# Reading a nanobody's interface with Csm2, edit by edit

The target is the CRISPR system Cms protein Csm2 from Cruoricaptor ignavus: MPTMTEMANDVKTKYFSQTFDNLLKLGDSEKAKDMDIDKTFKDIEGFIEYTYATNNPNRKQESITTHQLRNVFSKIVGVKEVSELKMIRPNLAYISARQSNKKAKEFMSFVDLLIQNVNSKEQLESFKKTMEAFVAYHKFHK

The starting binder is a nanobody of 114 residues: QVQLVESGGGLVQAEGSLRLSCLVSGDGFNSFLMGWYRQAPGKQREFVARILVLDYKTYADSVRGRFTISKDNSKKTLYLQMGSLQPEDTAVYYCRLVGFLDYWGQGTQVTVSS

A model of the two together, with the target as the first chain:
């Protein structure tokens, strides 16, 4: 069984190979000015499309649910400090370990990787914008 | 709580122009996605234009080059400048904000006569 770290790095390589760092710049126009914004948003959309999509309608239980997404987001929306964000990581690991759904595990593992890379208040605000983007693209494809 | 109030719709001759406005009250104006959708009689609601964070704008193919989305942060207002209007642009136009929550306005009627 792949670890959380292995699953997160696989997502990074598959979906964000050139754009991972951009996910922590979305709320900072100064740091985002040289970003390939078009590719960054396309990569986000592609990842979210993967997380909820199934090619077989009889296998919809293999995608991330609205409740799982809302549960993760509710823990993040009120965070004001980087240290508070880091304190969420044990809860994400617990939630991920209880998933039988591969895509839910991958999603939560990737969110944990993003949290690990948040080291400033500016990155915290950009991380929140990326989580909003995940919600927005999920709603587009429902 | 967030409220969206659209204005600027009406009757216009083909090839004319209109500007739609969406005034956002409450805390929703900085949502990840702000946009315009429309619904013509007997059709499904369809995407028209949206503006994302970092001023990233996208348009439906049917309106590209004719419509421009913009916003004014100081007035908390989203705009849709519609030019070269055609009868097929006739629809109710809706403002939408999407972030952690999803909000729709009540809509404004645009009617383009030939």
């Amino acid at each position: 069984m792949p670890t959380m770290t292995e699953m997160a790095n696989d997502v990074k390589t598959k979906y964000f190979s050139q754009t991972f760092d951009n996910l922590l710049k979305l709320g900072d126009s100064e740091k985002a000015k040289d970003m390939d914004i078009d590719k960054t948003f396309k990569d986000i959309e592609g990842f979210i499309e993967y997380t909820y999509a199934t090619n077989n309608p009889n296998r919809k239980q293999e995608s991330i649910t609205t409740h799982q997404l809302r549960n993760v987001f509710s823990k993040i929306v009120g965070v004001k400090e980087v240290s508070e964000l880091k304190m969420i990581r044990p809860n994400l690991a617990y939630i991920s370990a209880r998933q039988s759904n591969k895509k839910a595990k991958e999603f939560m593992s990737f969110v944990d990787l993003l949290i690990q890379n948040v080291n400033s208040k500016e990155q915290l605000e950009s991380f929140k914008k990326t989580m909003e983007a995940f919600v927005a693209y999920h709603k587009f494809h429902k | 709580q967030v409220q969206l109030v659209e204005s600027g719709g009406g009757l216009v001759q083909a090839e004319g122009s209109l500007r739609l406005s969406c005034l956002v009250s409450g805390d929703g104006f900085n949502s990840f996605l702000m946009g315009w959708y429309r619904q013509a009689p007997g059709k499904q609601r369809e995407f028209v234009a949206r503006i994302l964070v970092l001023d990233y704008k996208t348009y439906a193919d049917s309106v590209r080059g004719r419509f421009t989305i913009s916003k004014d942060n100081s007035k908390k207002t989203l705009y849709l400048q519609m030019g070269s209007l055609q009868p097929e642009d006739t629809a109710v136009y809706y403002c939408r904000l999407v972030g952690f929550l999803d909000y729709w306005g009540q809509g404004t009627q645009v009617t383009v006569s030939s």

The site is mostly helical. Csm2 offers nonpolar surfaces around F41, A136, Y137 and F140, around F73 and V77, and around A32 and I37, near loop residue L26. Among them lie the charged D38, E45, K129, E132 and K139.

Numbering runs sequentially along each chain and follows no antibody scheme. Every structure and outcome here is computed, with no binding measurement behind it.

## 1. R50Y

Q: Binder R50, in CDR2, rests against target F140. Does R50Y reduce predicted affinity?

A: No, it stays about the same. Tyrosine also meets F140, suggesting that its ring can stand in for arginine's long side chain. The starting design remains the best so far.

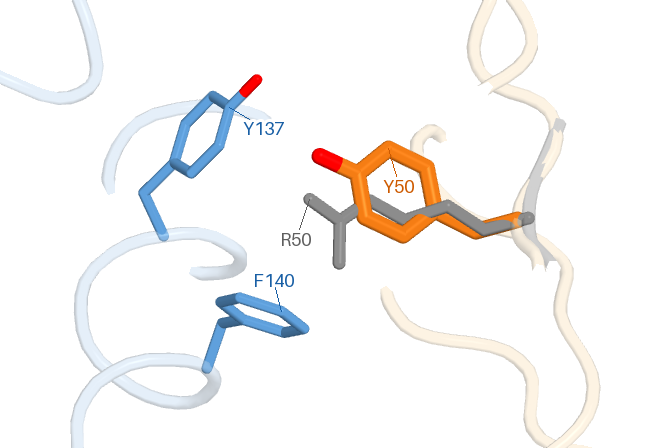
R50Y beside target Y137 and F140, with the old side chain gray, the new one orange and target residues blue. The close-ups each come from a single predicted structure, whose polar contacts are dashed; a bond that most other predictions lack is treated as absent in the text.

## 2. F100W

Q: Binder F100, in CDR3, contacts target F73, V77 and E132. How does F100W change binding?

A: It boosts predicted binding. Tryptophan keeps those partners, reaches target M131 and V135, and makes backbone hydrogen bonds to E132 and K139. Binder V98 and the G99 backbone also engage K139. The larger ring probably fills this mostly nonpolar patch better. We carry F100W forward.

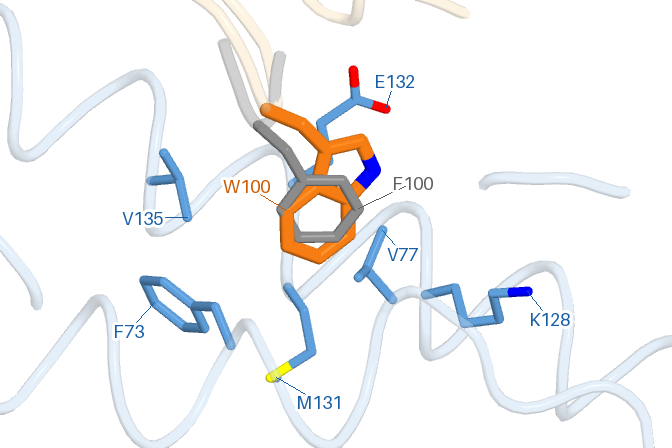
F100W among target F73, V77, K128, M131, E132 and V135.

## 3. V53W+V98I

Q: Binder V53, in CDR2, touches target F41 and K129, while V98, in CDR3, touches A136 and K139. Is V53W+V98I stronger or weaker than the best design so far?

A: It is predicted to be much stronger. W53 leaves F41, keeps K129 and hydrogen-bonds to the backbone of target L26, while I98 adds target F140. Binder L54 loses target L26 and S29, and G99 loses its hydrogen bond. The indole's hydrogen bond and isoleucine's extra reach may outweigh these losses, though we cannot divide the credit. Both edits carry forward.

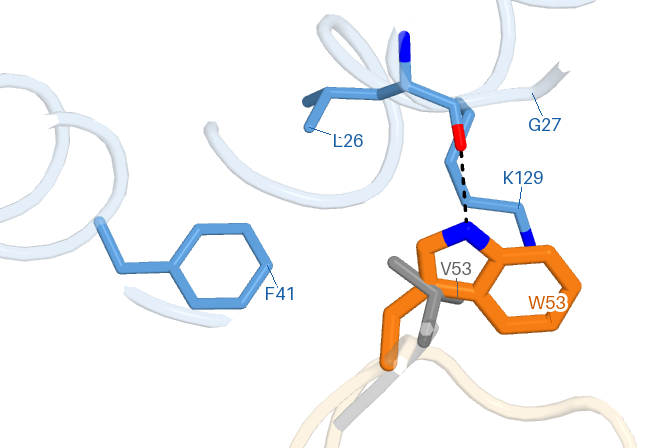
V53W with target L26, G27, F41 and K129.

## 4. F32R+W53Y

Q: Binder F32, in CDR1, nestles among target F41, E132, A133, A136 and Y137, with a backbone hydrogen bond to E132. Binder W53 engages L26 and K129. What follows from F32R+W53Y?

A: Reduced predicted binding. R32 only grazes E132, and binder L33, Y37 and F47 lose target F140. Y53 loses the L26 bond, contacts F41 and K129, and hydrogen-bonds to E132. A charged group may suit the phenylalanine's largely nonpolar niche poorly, but either edit could contribute. We keep neither.

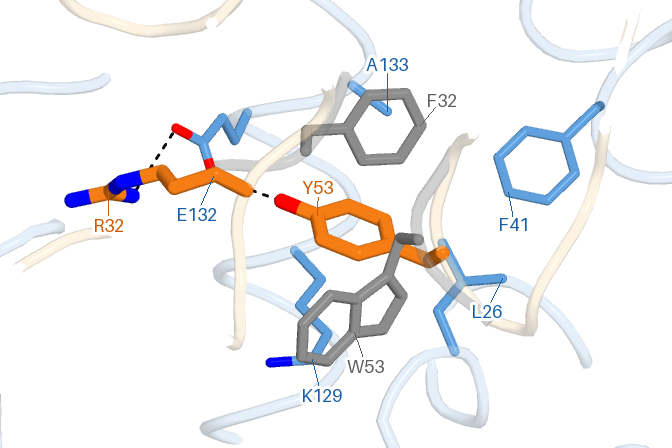
F32R+W53Y with target L26, F41, K129, E132 and A133, the old binder laid onto the new pose.

## 5. W53I+W100K

Q: Binder W53 meets target L26 and K129, and W100 covers F73, V77, M131, E132 and V135. Which way does W53I+W100K move binding?

A: Sharply downward, in the prediction. I53 touches F41 and K129 but lacks the L26 bond. K100 retains only F73 and V77, and loses the backbone bond to target K139. Giving up both broad rings probably costs too much packing, and the candidate is dropped.

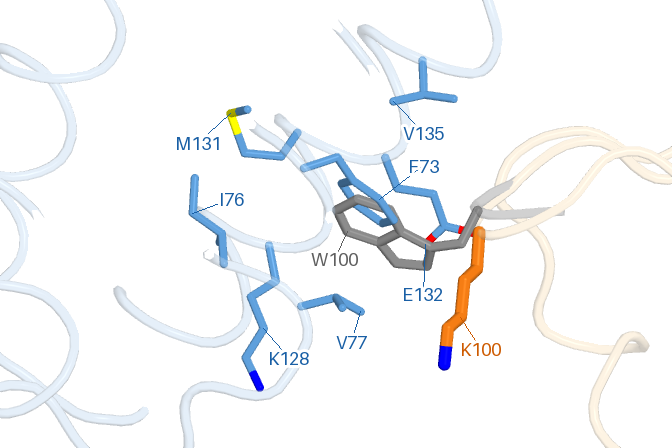
W100K among target F73, I76, V77, K128, M131, E132 and V135.

## 6. G99L+W100E

Q: Binder G99, in CDR3, skims target E132, V135, A136 and K139, while W100 occupies the F73 and V77 patch. What does G99L+W100E do to binding?

A: It greatly weakens predicted binding, leaving no reliable placement from which to read contacts. Leucine may crowd the helix, and glutamate may be unwelcome on a nonpolar patch beside target E132. Neither edit stays.

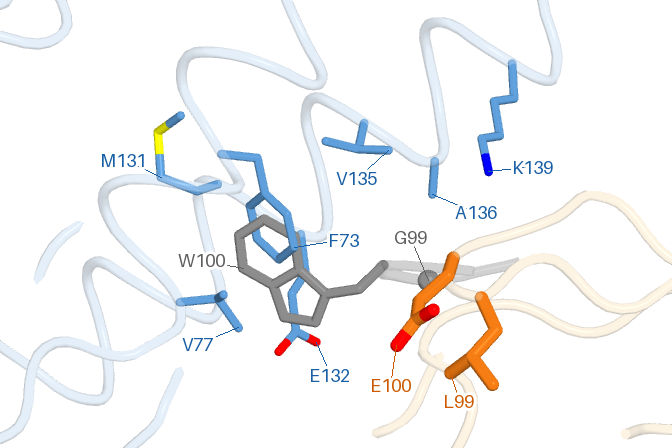
G99L+W100E with target F73, V77, M131, E132, V135, A136 and K139.

## 7. L33W+W100K

Q: Binder L33, in CDR1, leans on target F140, and W100 lies against F73, V77 and their neighbours. Does L33W+W100K reduce predicted affinity?

A: Yes, severely, and the binding geometry becomes uncertain. Every candidate with a charge at binder position 100 has fared badly, suggesting a preference for a nonpolar ring, although each carries a second edit. We discard this pair.

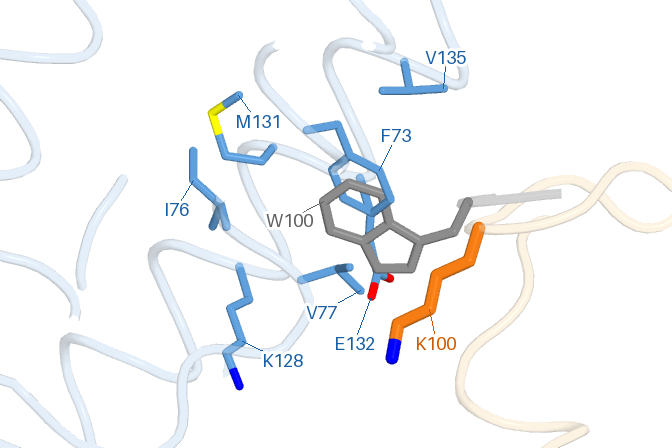
W100K beside target F73, I76, V77, K128, M131, E132 and V135.

## 8. I98W

Q: Binder I98 sits against target A136, K139 and F140. How does I98W change binding?

A: It badly erodes predicted binding, and no dependable pose emerges. Both side chains are hydrophobic, so size or shape is the likely problem: a rigid indole may not fit where isoleucine does. I98 stays.

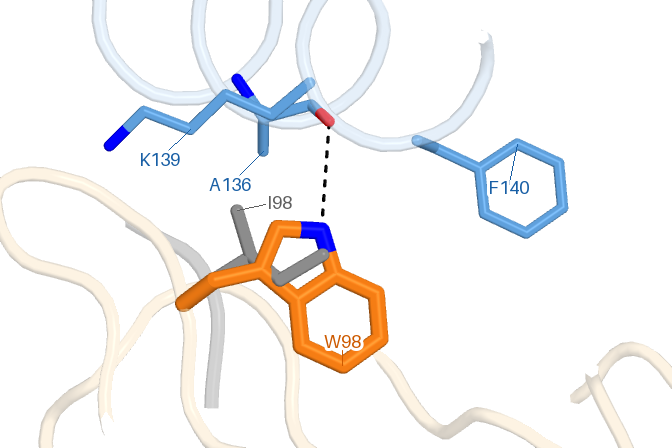
I98W with target A136, K139 and F140.

## 9. G99E

Q: Binder G99 lightly brushes target E132, V135, A136 and K139. Does G99E make a stronger or weaker binder than the best design so far?

A: A far weaker one is predicted, with no trustworthy arrangement of the complex. Glutamate may add bulk where there is little room, repel target E132, or disturb a turn that needs glycine's flexibility. We keep G99.

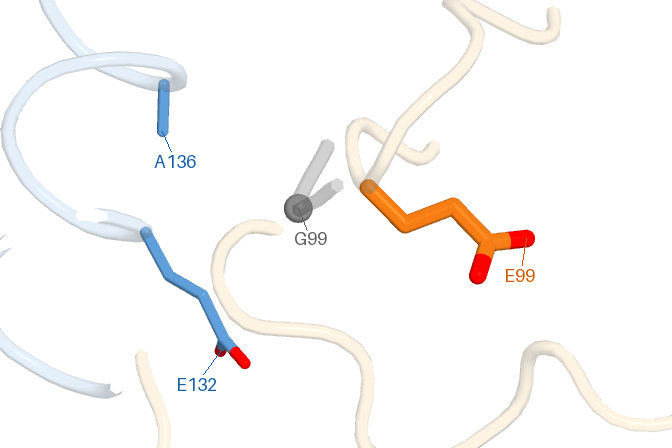
G99E beside target E132 and A136.

## 10. L54Y

Q: Binder L54, in CDR2, touches target A32 and I37. What is the consequence of L54Y?

A: Enhanced predicted binding. Tyrosine keeps both contacts and hydrogen-bonds to the backbone of target L26. Binder W53 gives up its own L26 bond and gains target E132, while binder Y56 loses I37. A ring with a polar tip plausibly suits this border between nonpolar side chains and exposed loop backbone. L54Y joins the best design so far.

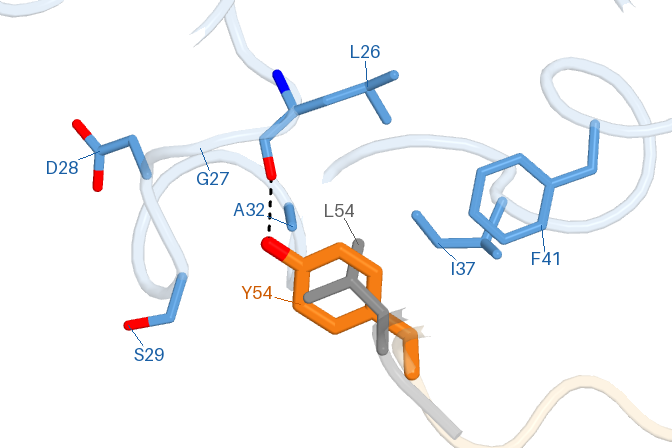
L54Y with target L26, G27, D28, S29, A32, I37 and F41.

## 11. F32L

Q: Binder F32 is surrounded by target F41, E132, A133, A136 and Y137. In which direction does F32L move binding?

A: Predicted binding falls steeply. L32 holds no lasting contact with the target. Binder L33 loses F140 and W100 loses its backbone bond to K139, although Y54 gains packing against L26. Hydrophobicity alone seems insufficient here; the ring's reach and flat shape probably matter. F32 stays.

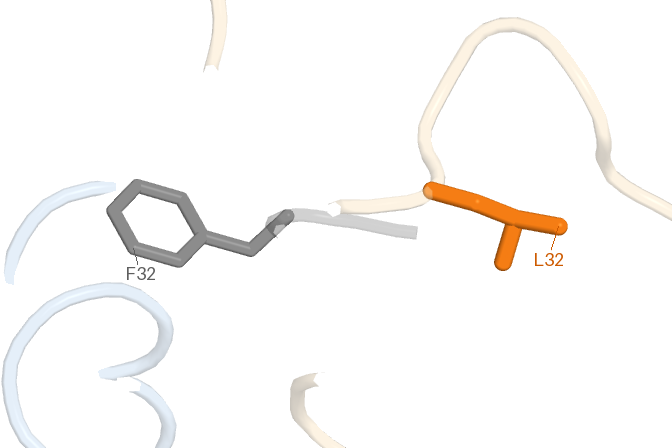
F32L, with the old binder laid onto the new pose and no target residues drawn.

## 12. G99P+D102T

Q: In the binder's CDR3, G99 skims the target helix around A136, and D102 contacts target K139. What does G99P+D102T do to binding?

A: It weakens modelled binding greatly, and the nanobody cannot be placed with confidence. Proline restricts the backbone and threonine removes a negative charge near a lysine, so either could be responsible. Both are set aside.

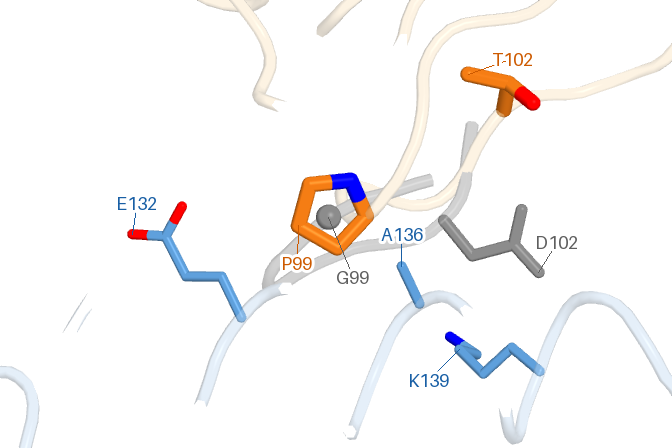
G99P+D102T with target E132, A136 and K139.

## 13. Y54D+Y56R

Q: Binder Y54 engages target L26, A32 and I37. Its CDR2 neighbour Y56 lies against target D38 and F41, hydrogen-bonding to D38. Does Y54D+Y56R reduce predicted affinity?

A: Yes, by a wide margin, and no convincing pose remains. Arginine could in principle pair with D38, but exchanging two aromatic rings for charges probably sacrifices too much packing. Both tyrosines stay.

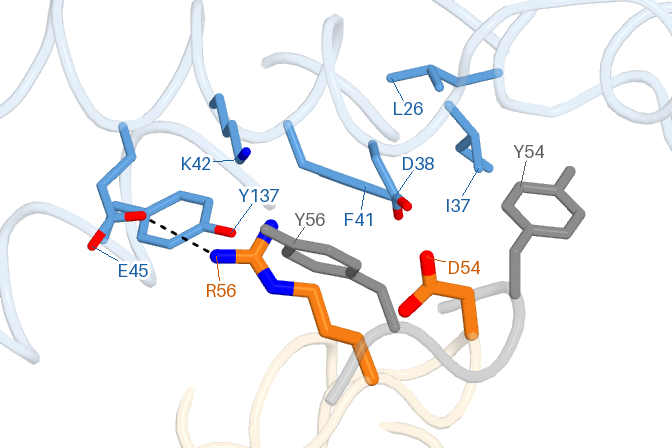
Y54D+Y56R with target L26, I37, D38, F41, K42, E45 and Y137.

## 14. Y54V+D102I

Q: Binder Y54 reaches target A32, I37 and the L26 backbone, while D102 meets K139. How does Y54V+D102I change binding?

A: It erodes predicted binding heavily, leaving the contacts uncertain. Valine lacks tyrosine's length and hydroxyl, and isoleucine offers K139 no opposite charge. Either loss might explain the result, and we adopt neither edit.

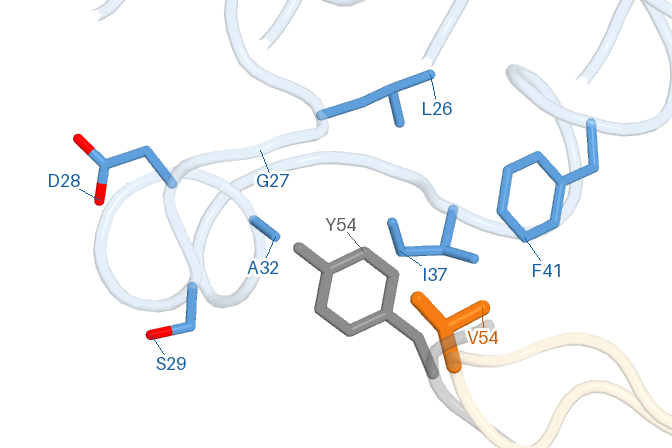
Y54V with target L26, G27, D28, S29, A32, I37 and F41, the variant laid onto the earlier design's pose.

## 15. F32M+R50Y

Q: Binder F32 occupies the niche by target F41 and Y137. Binder R50 touches F140 and by now forms a salt bridge with target E45. Is F32M+R50Y stronger or weaker than the best design so far?

A: Much weaker, by prediction. Yet M32 keeps all of phenylalanine's contacts, Y50 still meets F140, and binder Y54 gains packing against L26. The visible loss is the salt bridge, which R50 lacked when R50Y alone made little difference. That loss, or methionine's flexibility, may matter, but the contacts cannot settle it. The candidate is dropped.

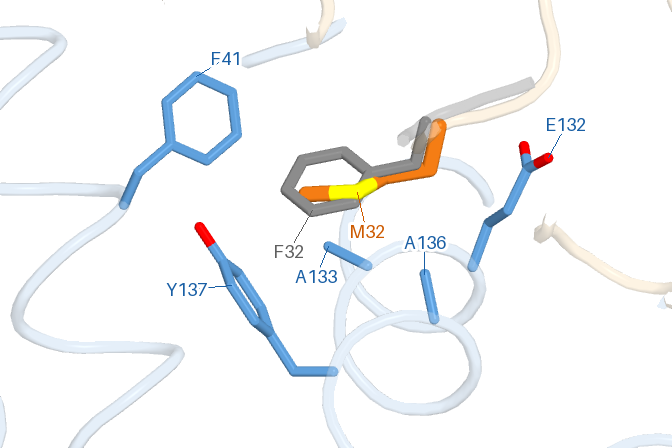
F32M among target F41, E132, A133, A136 and Y137.

## 16. S31T

Q: Binder S31, in CDR1, makes only glancing contact with target E132. What is the consequence of S31T?

A: Essentially unaltered predicted binding. Threonine is just as peripheral, which probably explains the tolerance. At target K139, binder G99 gains a backbone hydrogen bond and D102 loses contact. The edit is not carried forward.

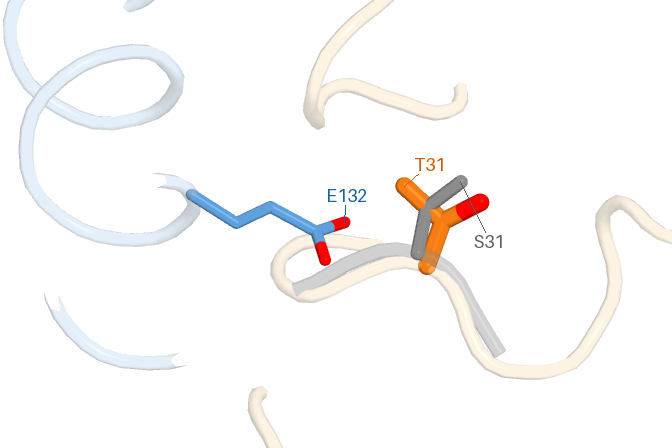
S31T beside target E132.

## What Csm2 asks of a binder

The best design overall is V53W+L54Y+V98I+F100W. It has a confidently modelled interface and is predicted to bind far better than the start.

Its sequence is: QVQLVESGGGLVQAEGSLRLSCLVSGDGFNSFLMGWYRQAPGKQREFVARILWYDYKTYADSVRGRFTISKDNSKKTLYLQMGSLQPEDTAVYYCRLIGWLDYWGQGTQVTVSS

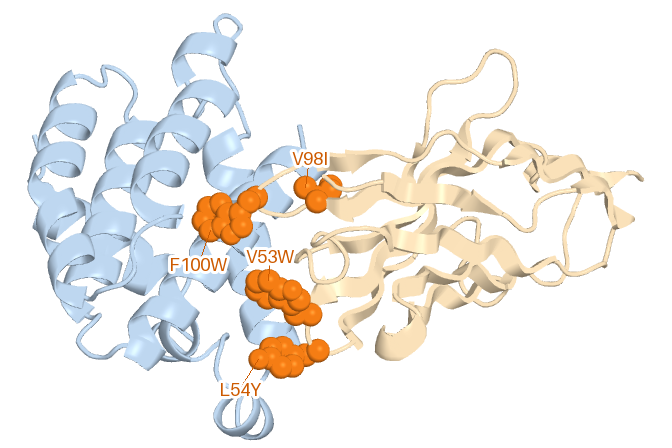
The whole final complex, with the target pale blue, the binder pale orange and side chains that differ from the start as orange spheres.

The predictions favor aromatic side chains across all three binder loops. Single edits support phenylalanine at 32, beside target F41 and Y137; tyrosine at 54, reaching the target L26 backbone; and tryptophan at 100, spanning target F73, V77, M131 and V135. Binder W53 and I98 are favored as a pair.

Around these, binder L33, F47 and R50 gather at target F140, and L52 meets F41 and Y137. Binder R50, Y56 and D102 offer polar partners to target E45, D38 and K139 respectively, though their individual importance is less certain.

The predictions argue against leucine at binder position 32, tryptophan at 98 and glutamate at 99. Paired edits also caution against other replacements for G99 and against charges at 32, 54, 56 or 100. Larger rings appear to help where the target has more surface to cover, while positions 98 and 99, close against the helix, seem best served by a moderate aliphatic side chain and a glycine.